User: The target is ClpS, the ATP-dependent Clp protease adapter protein from Pseudomonadota: MSTSSQNDLLLAPSAQKSDVAQPDLFEVVLHNDDYTTMDFVIEVICRFFYQTAEVAEKLMLKVHFEGSAVVGIFPRDIAETKARQVIAYAREKGHPLMCSIRPQ

The starting design is a minibinder of 79 residues: GKVTLSDKKGFLIEVEGETFPISKFSKKQKKELKRVMKSILQKYPDLKLKRKKDGSIEFEFSEKDAKELKKLIKRLEKQ

Modelled complex:
């Protein structure tokens, strides 16, 4: 019944985006444990979530003292990939660091 | 007040020059310390951190809060 062809000014390729809801965003969460070192948590945050060293240090403190921290927010597929990459990297380096995702 | 966290010889916290081996605390004592540290971190959202060459993390907040933290840690250590 209703039409949604209005408001398309720029590019024919971009017109397809008018019907797409913004993707659902997922939080990537690091979790504290008694074995993973502070240096490793900071490394992970910088390497996989592209945070500055200063931000990564603050997030590491949050993980340690609050139990967990959100380290990035991405569309679902990217968040899942990041979480898997972090877990694989941690296990390769001998750390039990856990990483999960959840809807924002 | 100055606080330094290190994990090279088990988890250590240094508060105003005195070092405490938190790794020796019970699970209950660690939870209480974590609760207090969480509230301090929330009170100081612009807290400046200094990462030292040995990997420890140094930060500073009010003298009053640092003294209260030190008193808490000493009480926990004696339990």

Where do they meet?

Advisor: At a mostly helical site. The target offers hydrophobic Met38, Ile42, Met60, Leu61 and Phe65, along with His64 and charged residues such as Asp39, Glu57 and Lys58. The binder covers them with its strands, loops and first helix. All structures and binding outcomes here come from computation rather than measurement.

User: With that as the parent sequence, what happens if the first round changes Lys34 to Gln, Leu47 to Val and Leu49 to Lys?

Advisor: Lys34, in the binder's first helix, touches target Phe65. In a binder loop, Leu47 hydrogen-bonds through its backbone to target Lys58, and Leu49 rests against target Glu57, Lys58 and Leu61. Predicted affinity decreases sharply. Gln34 adds a hydrogen bond to the target's His64 backbone, Val47 loses steady contact, and Lys49 trades packing for a salt bridge with target Glu57. Lost hydrophobic cover may be responsible, though the substitutions cannot be separated.

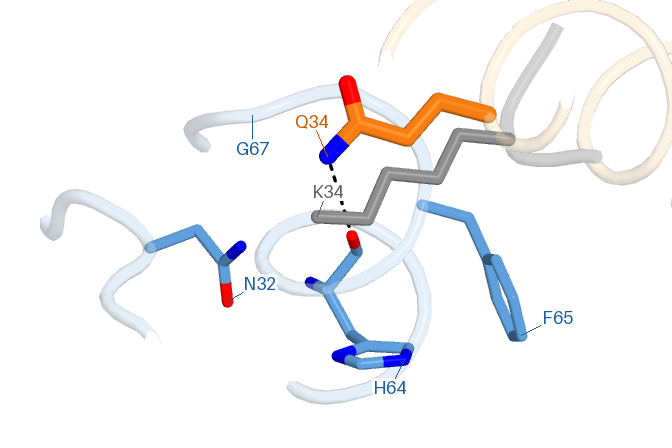
Binder Lys34 to Gln, with the old side chain gray, the new one orange, and target residues including His64 and Phe65 blue. These views use one predicted model apiece and draw its polar contacts as dashes; the discussion ignores those that don't recur across predictions.

User: What about Asp7 to Gln with Leu49 to Arg?

Advisor: Loop residue Asp7 touches target Thr37 and Met38, hydrogen-bonding to the latter's backbone, while Leu49 covers target Glu57, Lys58 and Leu61. The pair is computed to be strongly unfavorable. Gln7 preserves the old contacts. Arg49 bonds to target Glu54 and Glu57, but leaves Leu61 and brings its positive charge near Lys58. That suggests leucine suits this spot better than a charged residue.

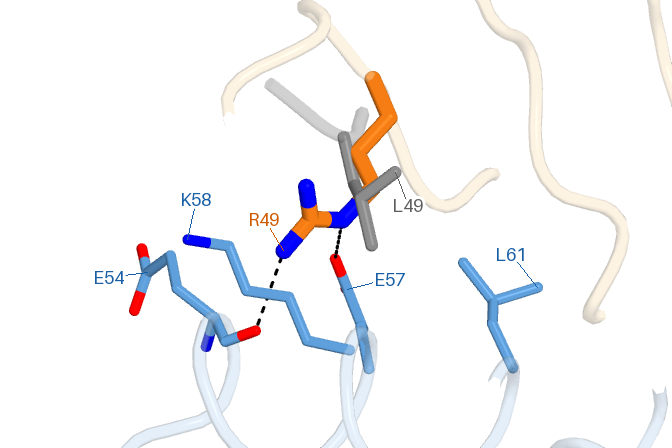
Binder Leu49 to Arg beside target Glu54, Glu57, Lys58 and Leu61.

User: And Leu5 to Ala alone?

Advisor: Leu5, on the binder's first strand, nestles against target Met38 and Phe65. The variant is predicted to bind much more weakly. Alanine only grazes Met38, and although binder Phe11 and Ile13 now reach Phe65, they apparently cannot replace leucine's hydrophobic bulk.

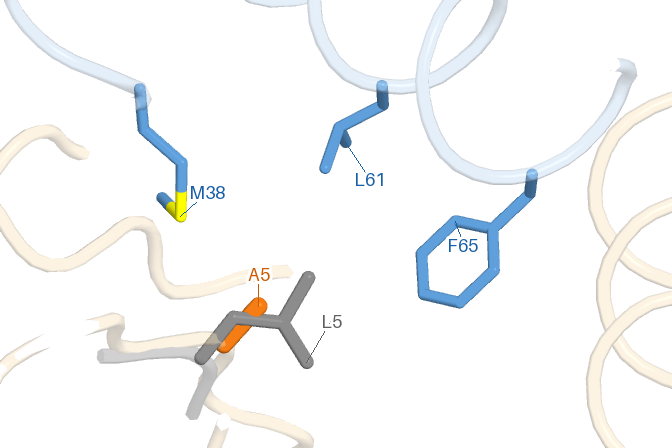
Binder Leu5 to Ala beside target Met38, Leu61 and Phe65.

User: How do Gln42 to Arg and Arg51 to Glu fare?

Advisor: Gln42, in the helix, brushes target Glu66. Arg51, on the fourth strand, forms a salt bridge with target Asp39 and lies against Ile42 and Glu57. Predicted affinity decreases. Arg42 finds no steady partner, and Glu51 loses the bridge while sitting near target Glu57. Reversing the charge beside this acidic patch is the likely cost.

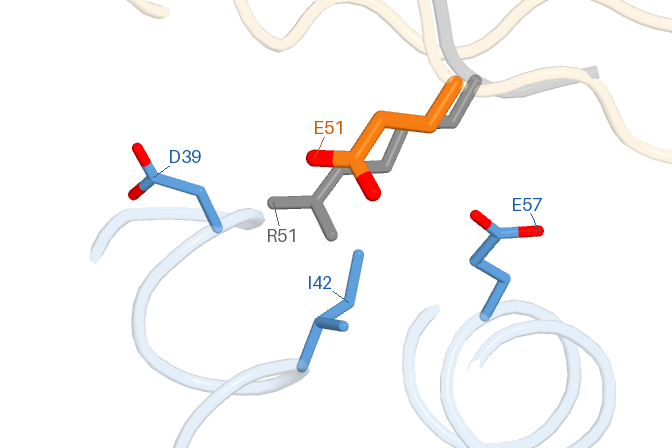
Binder Arg51 to Glu near target Asp39, Ile42 and Glu57.

User: Suppose a round combines Leu5 to Gln, Leu49 to Gly and Gly55 to Met.

Advisor: Between them, the leucines cover target Met38, Leu61 and Phe65, while Gly55, on the fifth strand, skims target Met38 and Asp39. This combination is computed to be highly unfavorable. The binder cannot be placed reliably, so its new contacts are unknown. Removing both hydrophobic anchors is a plausible cause.

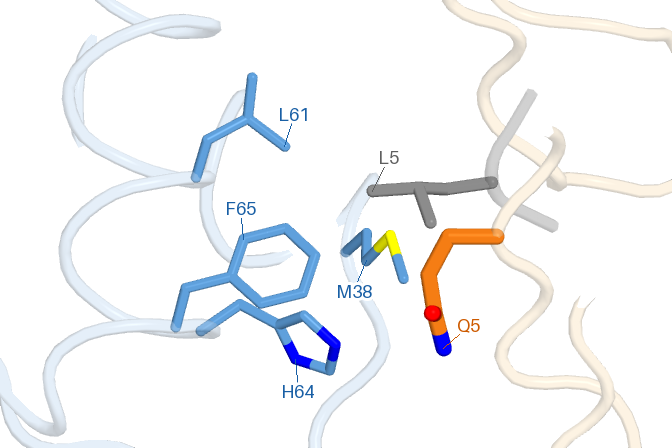
Binder Leu5 to Gln with target Met38, Leu61, His64 and Phe65.

User: What of Phe11 to Tyr with Gln42 to Lys?

Advisor: Loop residue Phe11 leans on target His64, and Gln42 hardly reaches target Glu66. Predicted affinity is essentially unchanged, so the parent sequence stays. Tyr11 keeps the packing and adds a hydrogen bond to His64, while Lys42 has no lasting contact. Either aromatic ring seems acceptable.

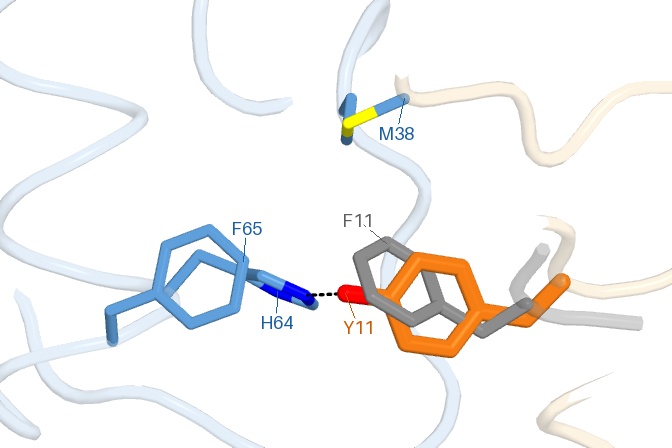
Binder Phe11 to Tyr near target Met38, His64 and Phe65.

User: And Leu5 to His with Lys34 to Tyr?

Advisor: Both original residues touch target Phe65, and Leu5 also meets target Met38. This design is predicted to bind far more weakly. Both new rings hydrogen-bond to target His64, but His5 misses Phe65, and binder Phe11 loses its hold on His64. Polar bonds seem a poor exchange for that packing.

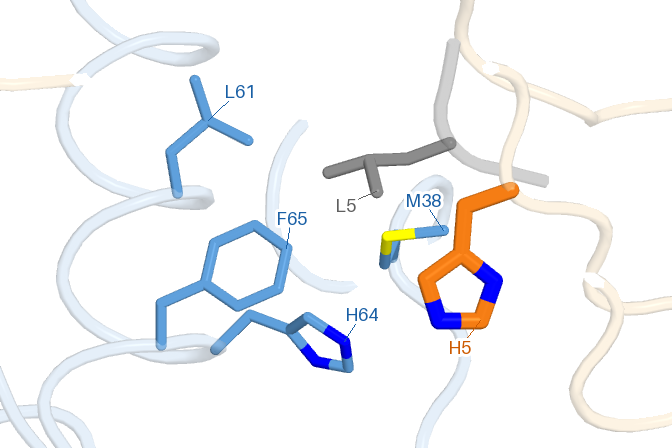
Binder Leu5 to His among target Met38, Leu61, His64 and Phe65.

User: What does Met37 to Ala do?

Advisor: Met37 reaches from the binder's helix to target Phe65. The substitution is computed to be unfavorable. Alanine still touches the ring but probably covers less of it, and the backbone bond from binder Leu47 to target Lys58 disappears.

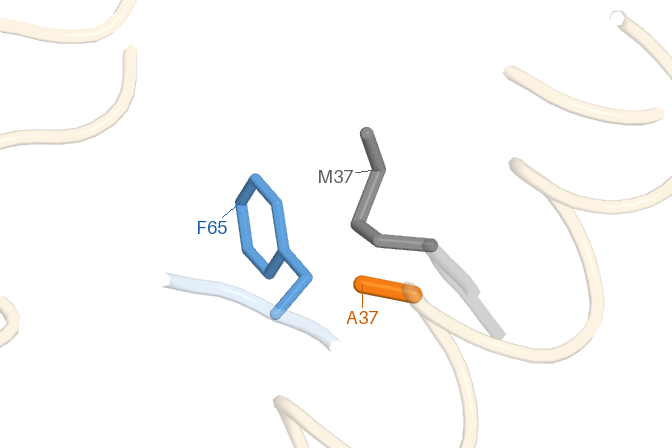
Binder Met37 to Ala beside target Phe65.

User: How about Thr4 to Ile?

Advisor: Thr4 lies on the first strand, without steady target contact. Predicted affinity increases, and Ile4 enters the parent sequence. It has no regular partner either, and binder Leu41 loses touch with target Leu61, so contacts do not explain the gain. Isoleucine might steady the strand that carries Leu5.

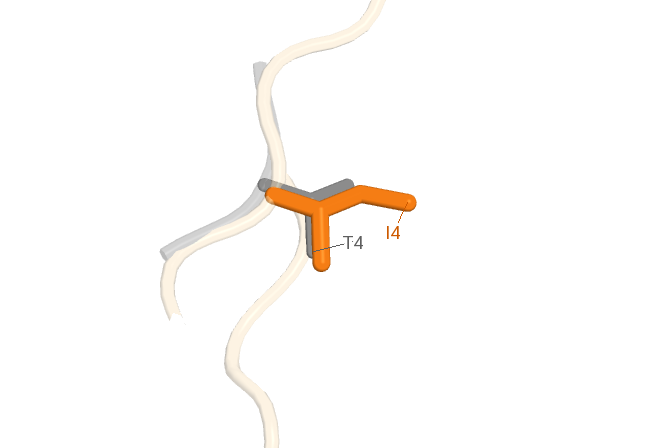
Binder Thr4 to Ile, with no target residue close enough to draw.

User: What follows from Lys8 to Gly, Ile13 to Val and Leu33 to Tyr?

Advisor: These sit in a loop, the second strand and the first helix, respectively, and none consistently touches the target. The variant is predicted to bind more tightly, and all three substitutions carry forward. Tyr33 now meets target Phe65, and binder Lys34 gains a hydrogen bond to the target's His64 backbone. Gly8 and Val13 remain off the interface. Aromatic packing may help, but this round does not isolate it.

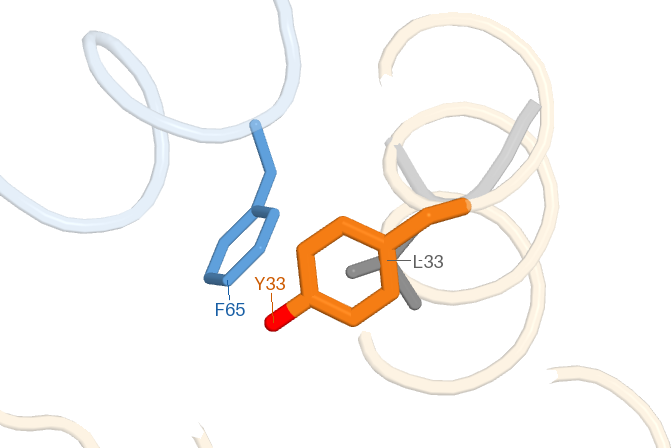
Binder Leu33 to Tyr beside target Phe65.

User: And Lys34 to Val with Leu41 to Ala?

Advisor: Both helix residues rest on target Phe65, and Lys34 has that bond to His64. Predicted affinity decreases steeply. The smaller replacements still touch Phe65, but the hydrogen bond is gone and binder Tyr33 loses the ring. A new salt bridge from binder Lys30 to target Asp34 apparently cannot offset the thinner packing.

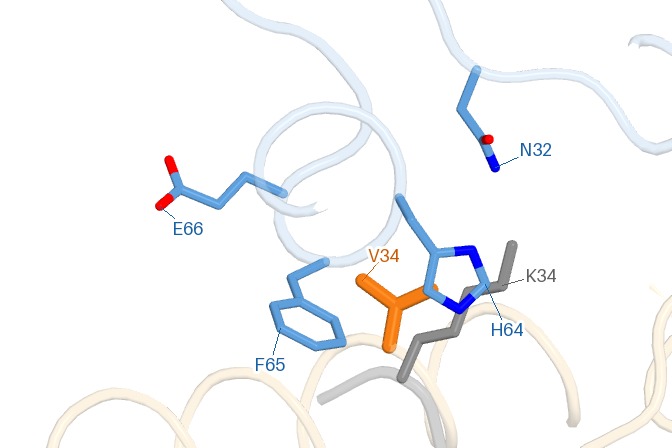
Binder Lys34 to Val near target Asn32, His64, Phe65 and Glu66.

User: What about Phe11 to Asn, Tyr33 to Gln and Lys48 to Met?

Advisor: In the parent sequence, Phe11 touches target His64, Tyr33 touches target Phe65, and loop residue Lys48 forms a salt bridge with target Glu54. The set is computed to be very unfavorable. Asn11 and Met48 lose steady contact, and Gln33 scarcely reaches Phe65. The binder also shifts, taking its Asp7 away from target Thr37 and Met38. Any of these losses could contribute.

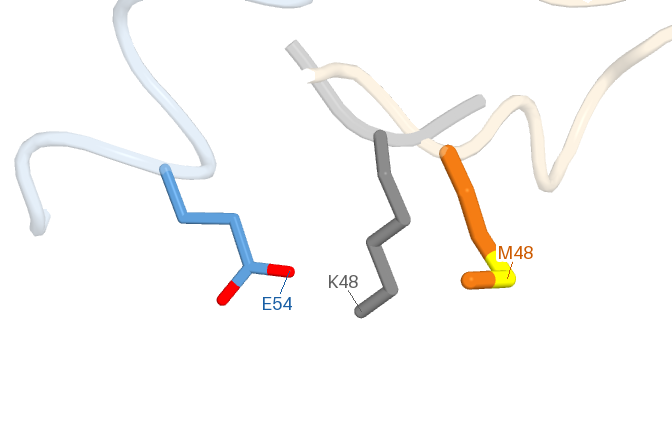
Binder Lys48 to Met beside target Glu54.

User: How do Lys34 to His and Pro45 to Ala compare with the parent sequence?

Advisor: Lys34 engages target His64 and Phe65, while Pro45, in a loop, lightly touches target Lys58. Predicted affinity holds about level, and neither substitution is kept. His34 retains Phe65 without the hydrogen bond, and Ala45 still grazes Lys58. Binder Asp7 loses its contacts, but its neighbors may compensate: Gly8 bonds backbone to backbone with target Met38, and Lys9 meets target Tyr35 and Thr37.

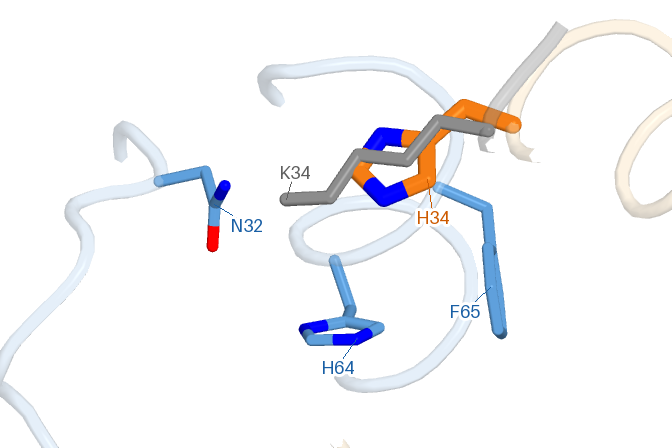
Binder Lys34 to His near target Asn32, His64 and Phe65.

User: And Arg51 to Pro with Ile57 to Val?

Advisor: Arg51 contacts target Asp39, Ile42 and Glu57, and Ile57, on the binder's fifth strand, now lies against target Met38 and Met60. The design is predicted to bind more weakly. Pro51 only skims Glu57, and Val57 hardly reaches the methionines. The lost salt bridge and shorter reach probably matter, and proline may also disturb the strand.

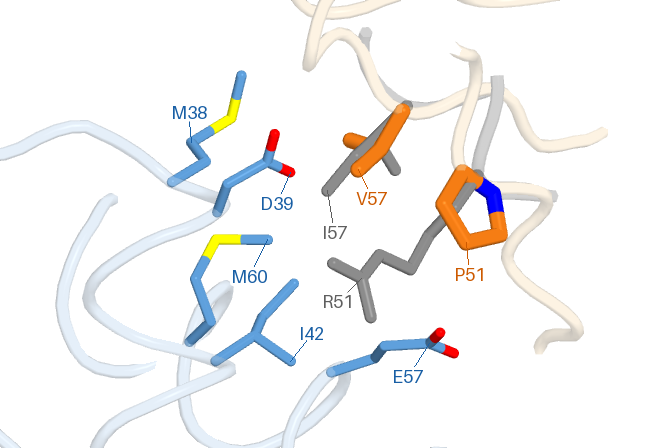
Binder Arg51 to Pro and Ile57 to Val with target Met38, Asp39, Ile42, Glu57 and Met60.

User: What happens with Asp7 to Trp and Arg51 to Leu?

Advisor: Asp7 holds target Thr37 and Met38, and Arg51 pairs with target Asp39 beside Ile42 and Glu57. There is a large decrease in predicted affinity. Trp7 spreads onto target Asp34, Thr36 and His64, hydrogen-bonding to the backbone of Thr36 instead of Met38. Leu51 keeps only Ile42, and binder Lys34 loses its bond to His64. Broader contact seemingly fails to repay the original polar links.

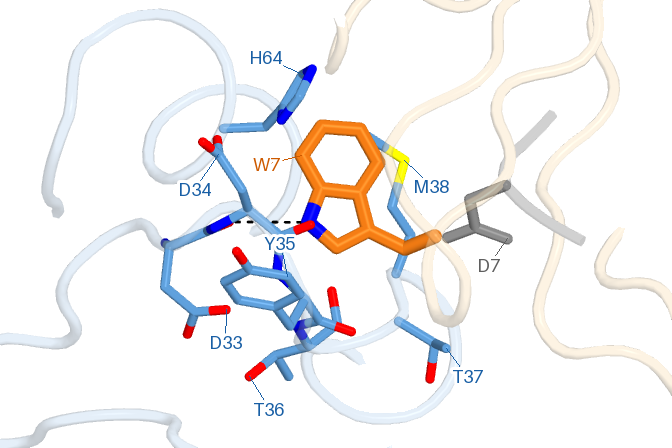
Binder Asp7 to Trp near target Asp33 through Met38 and His64.

User: What about Lys38 to Glu alone?

Advisor: Lys38, in the binder's helix, lies against target Glu66. Predicted affinity shows no clear change, and the parent sequence keeps lysine. Glu38 maintains the contact despite the like charges, perhaps because water screens them.

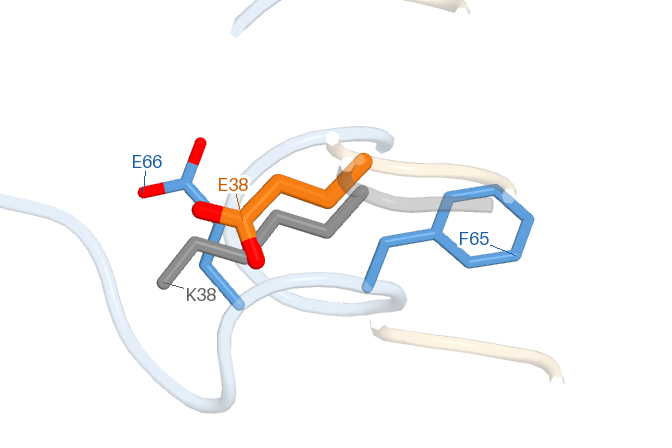
Binder Lys38 to Glu beside target Phe65 and Glu66.

User: And Lys9 to Glu with Leu12 to Ser?

Advisor: Neither Lys9, in a loop, nor Leu12, on the second strand, has a steady target partner. The pair is computed to be favorable and joins the parent sequence. Glu9 and Ser12 also stay off the interface, so contacts leave this gain unexplained.

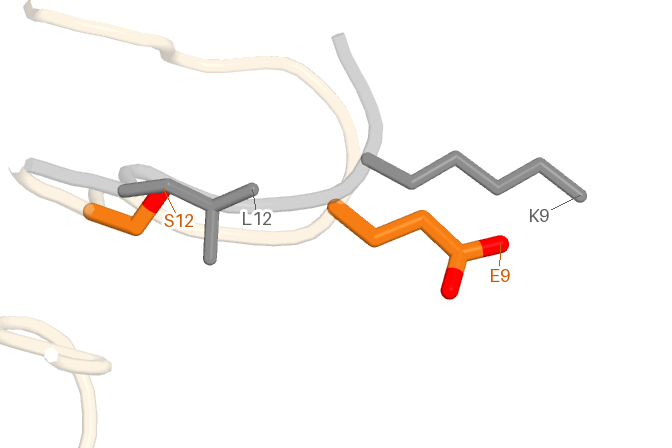
Binder Lys9 to Glu and Leu12 to Ser, with no target residue near enough to show.

User: Which design is best overall?

Advisor: The one carrying Thr4 to Ile, Lys8 to Gly, Lys9 to Glu, Leu12 to Ser, Ile13 to Val and Leu33 to Tyr. It is predicted to bind far more tightly than the start, with a confidently modelled interface.

Its sequence is: GKVILSDGEGFSVEVEGETFPISKFSKKQKKEYKRVMKSILQKYPDLKLKRKKDGSIEFEFSEKDAKELKKLIKRLEKQ

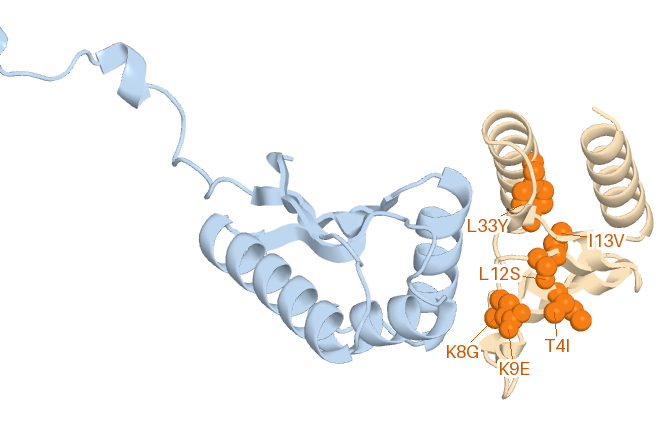
The final complex, with the target pale blue, the binder pale orange, and side chains that differ from the start as orange spheres.

User: What does this target want from a binder?

Advisor: The predictions favor hydrophobic cover over target Met38, Leu61 and Phe65. On the binder, the clearest cases are Leu5 and Met37, where alanine alone lowers predicted affinity. Combined substitutions also support leucine at 49, aromatic rings at 11 and 33, and substantial side chains at 34, 41 and 57.

Around that core, they favor binder Arg51 opposite target Asp39, possibly Lys48 opposite target Glu54, and a hydrogen bond from the binder's loop at 7 or 8 to the target's Met38 backbone. Binder positions 38 and 42 look tolerant, and positions outside the interface can raise predicted affinity too.

The changes to avoid are small or polar residues at binder position 5, positive charge or glycine at 49, and loss of arginine at 51. Extra hydrogen bonds or salt bridges are not expected to rescue a design that gives up its core packing.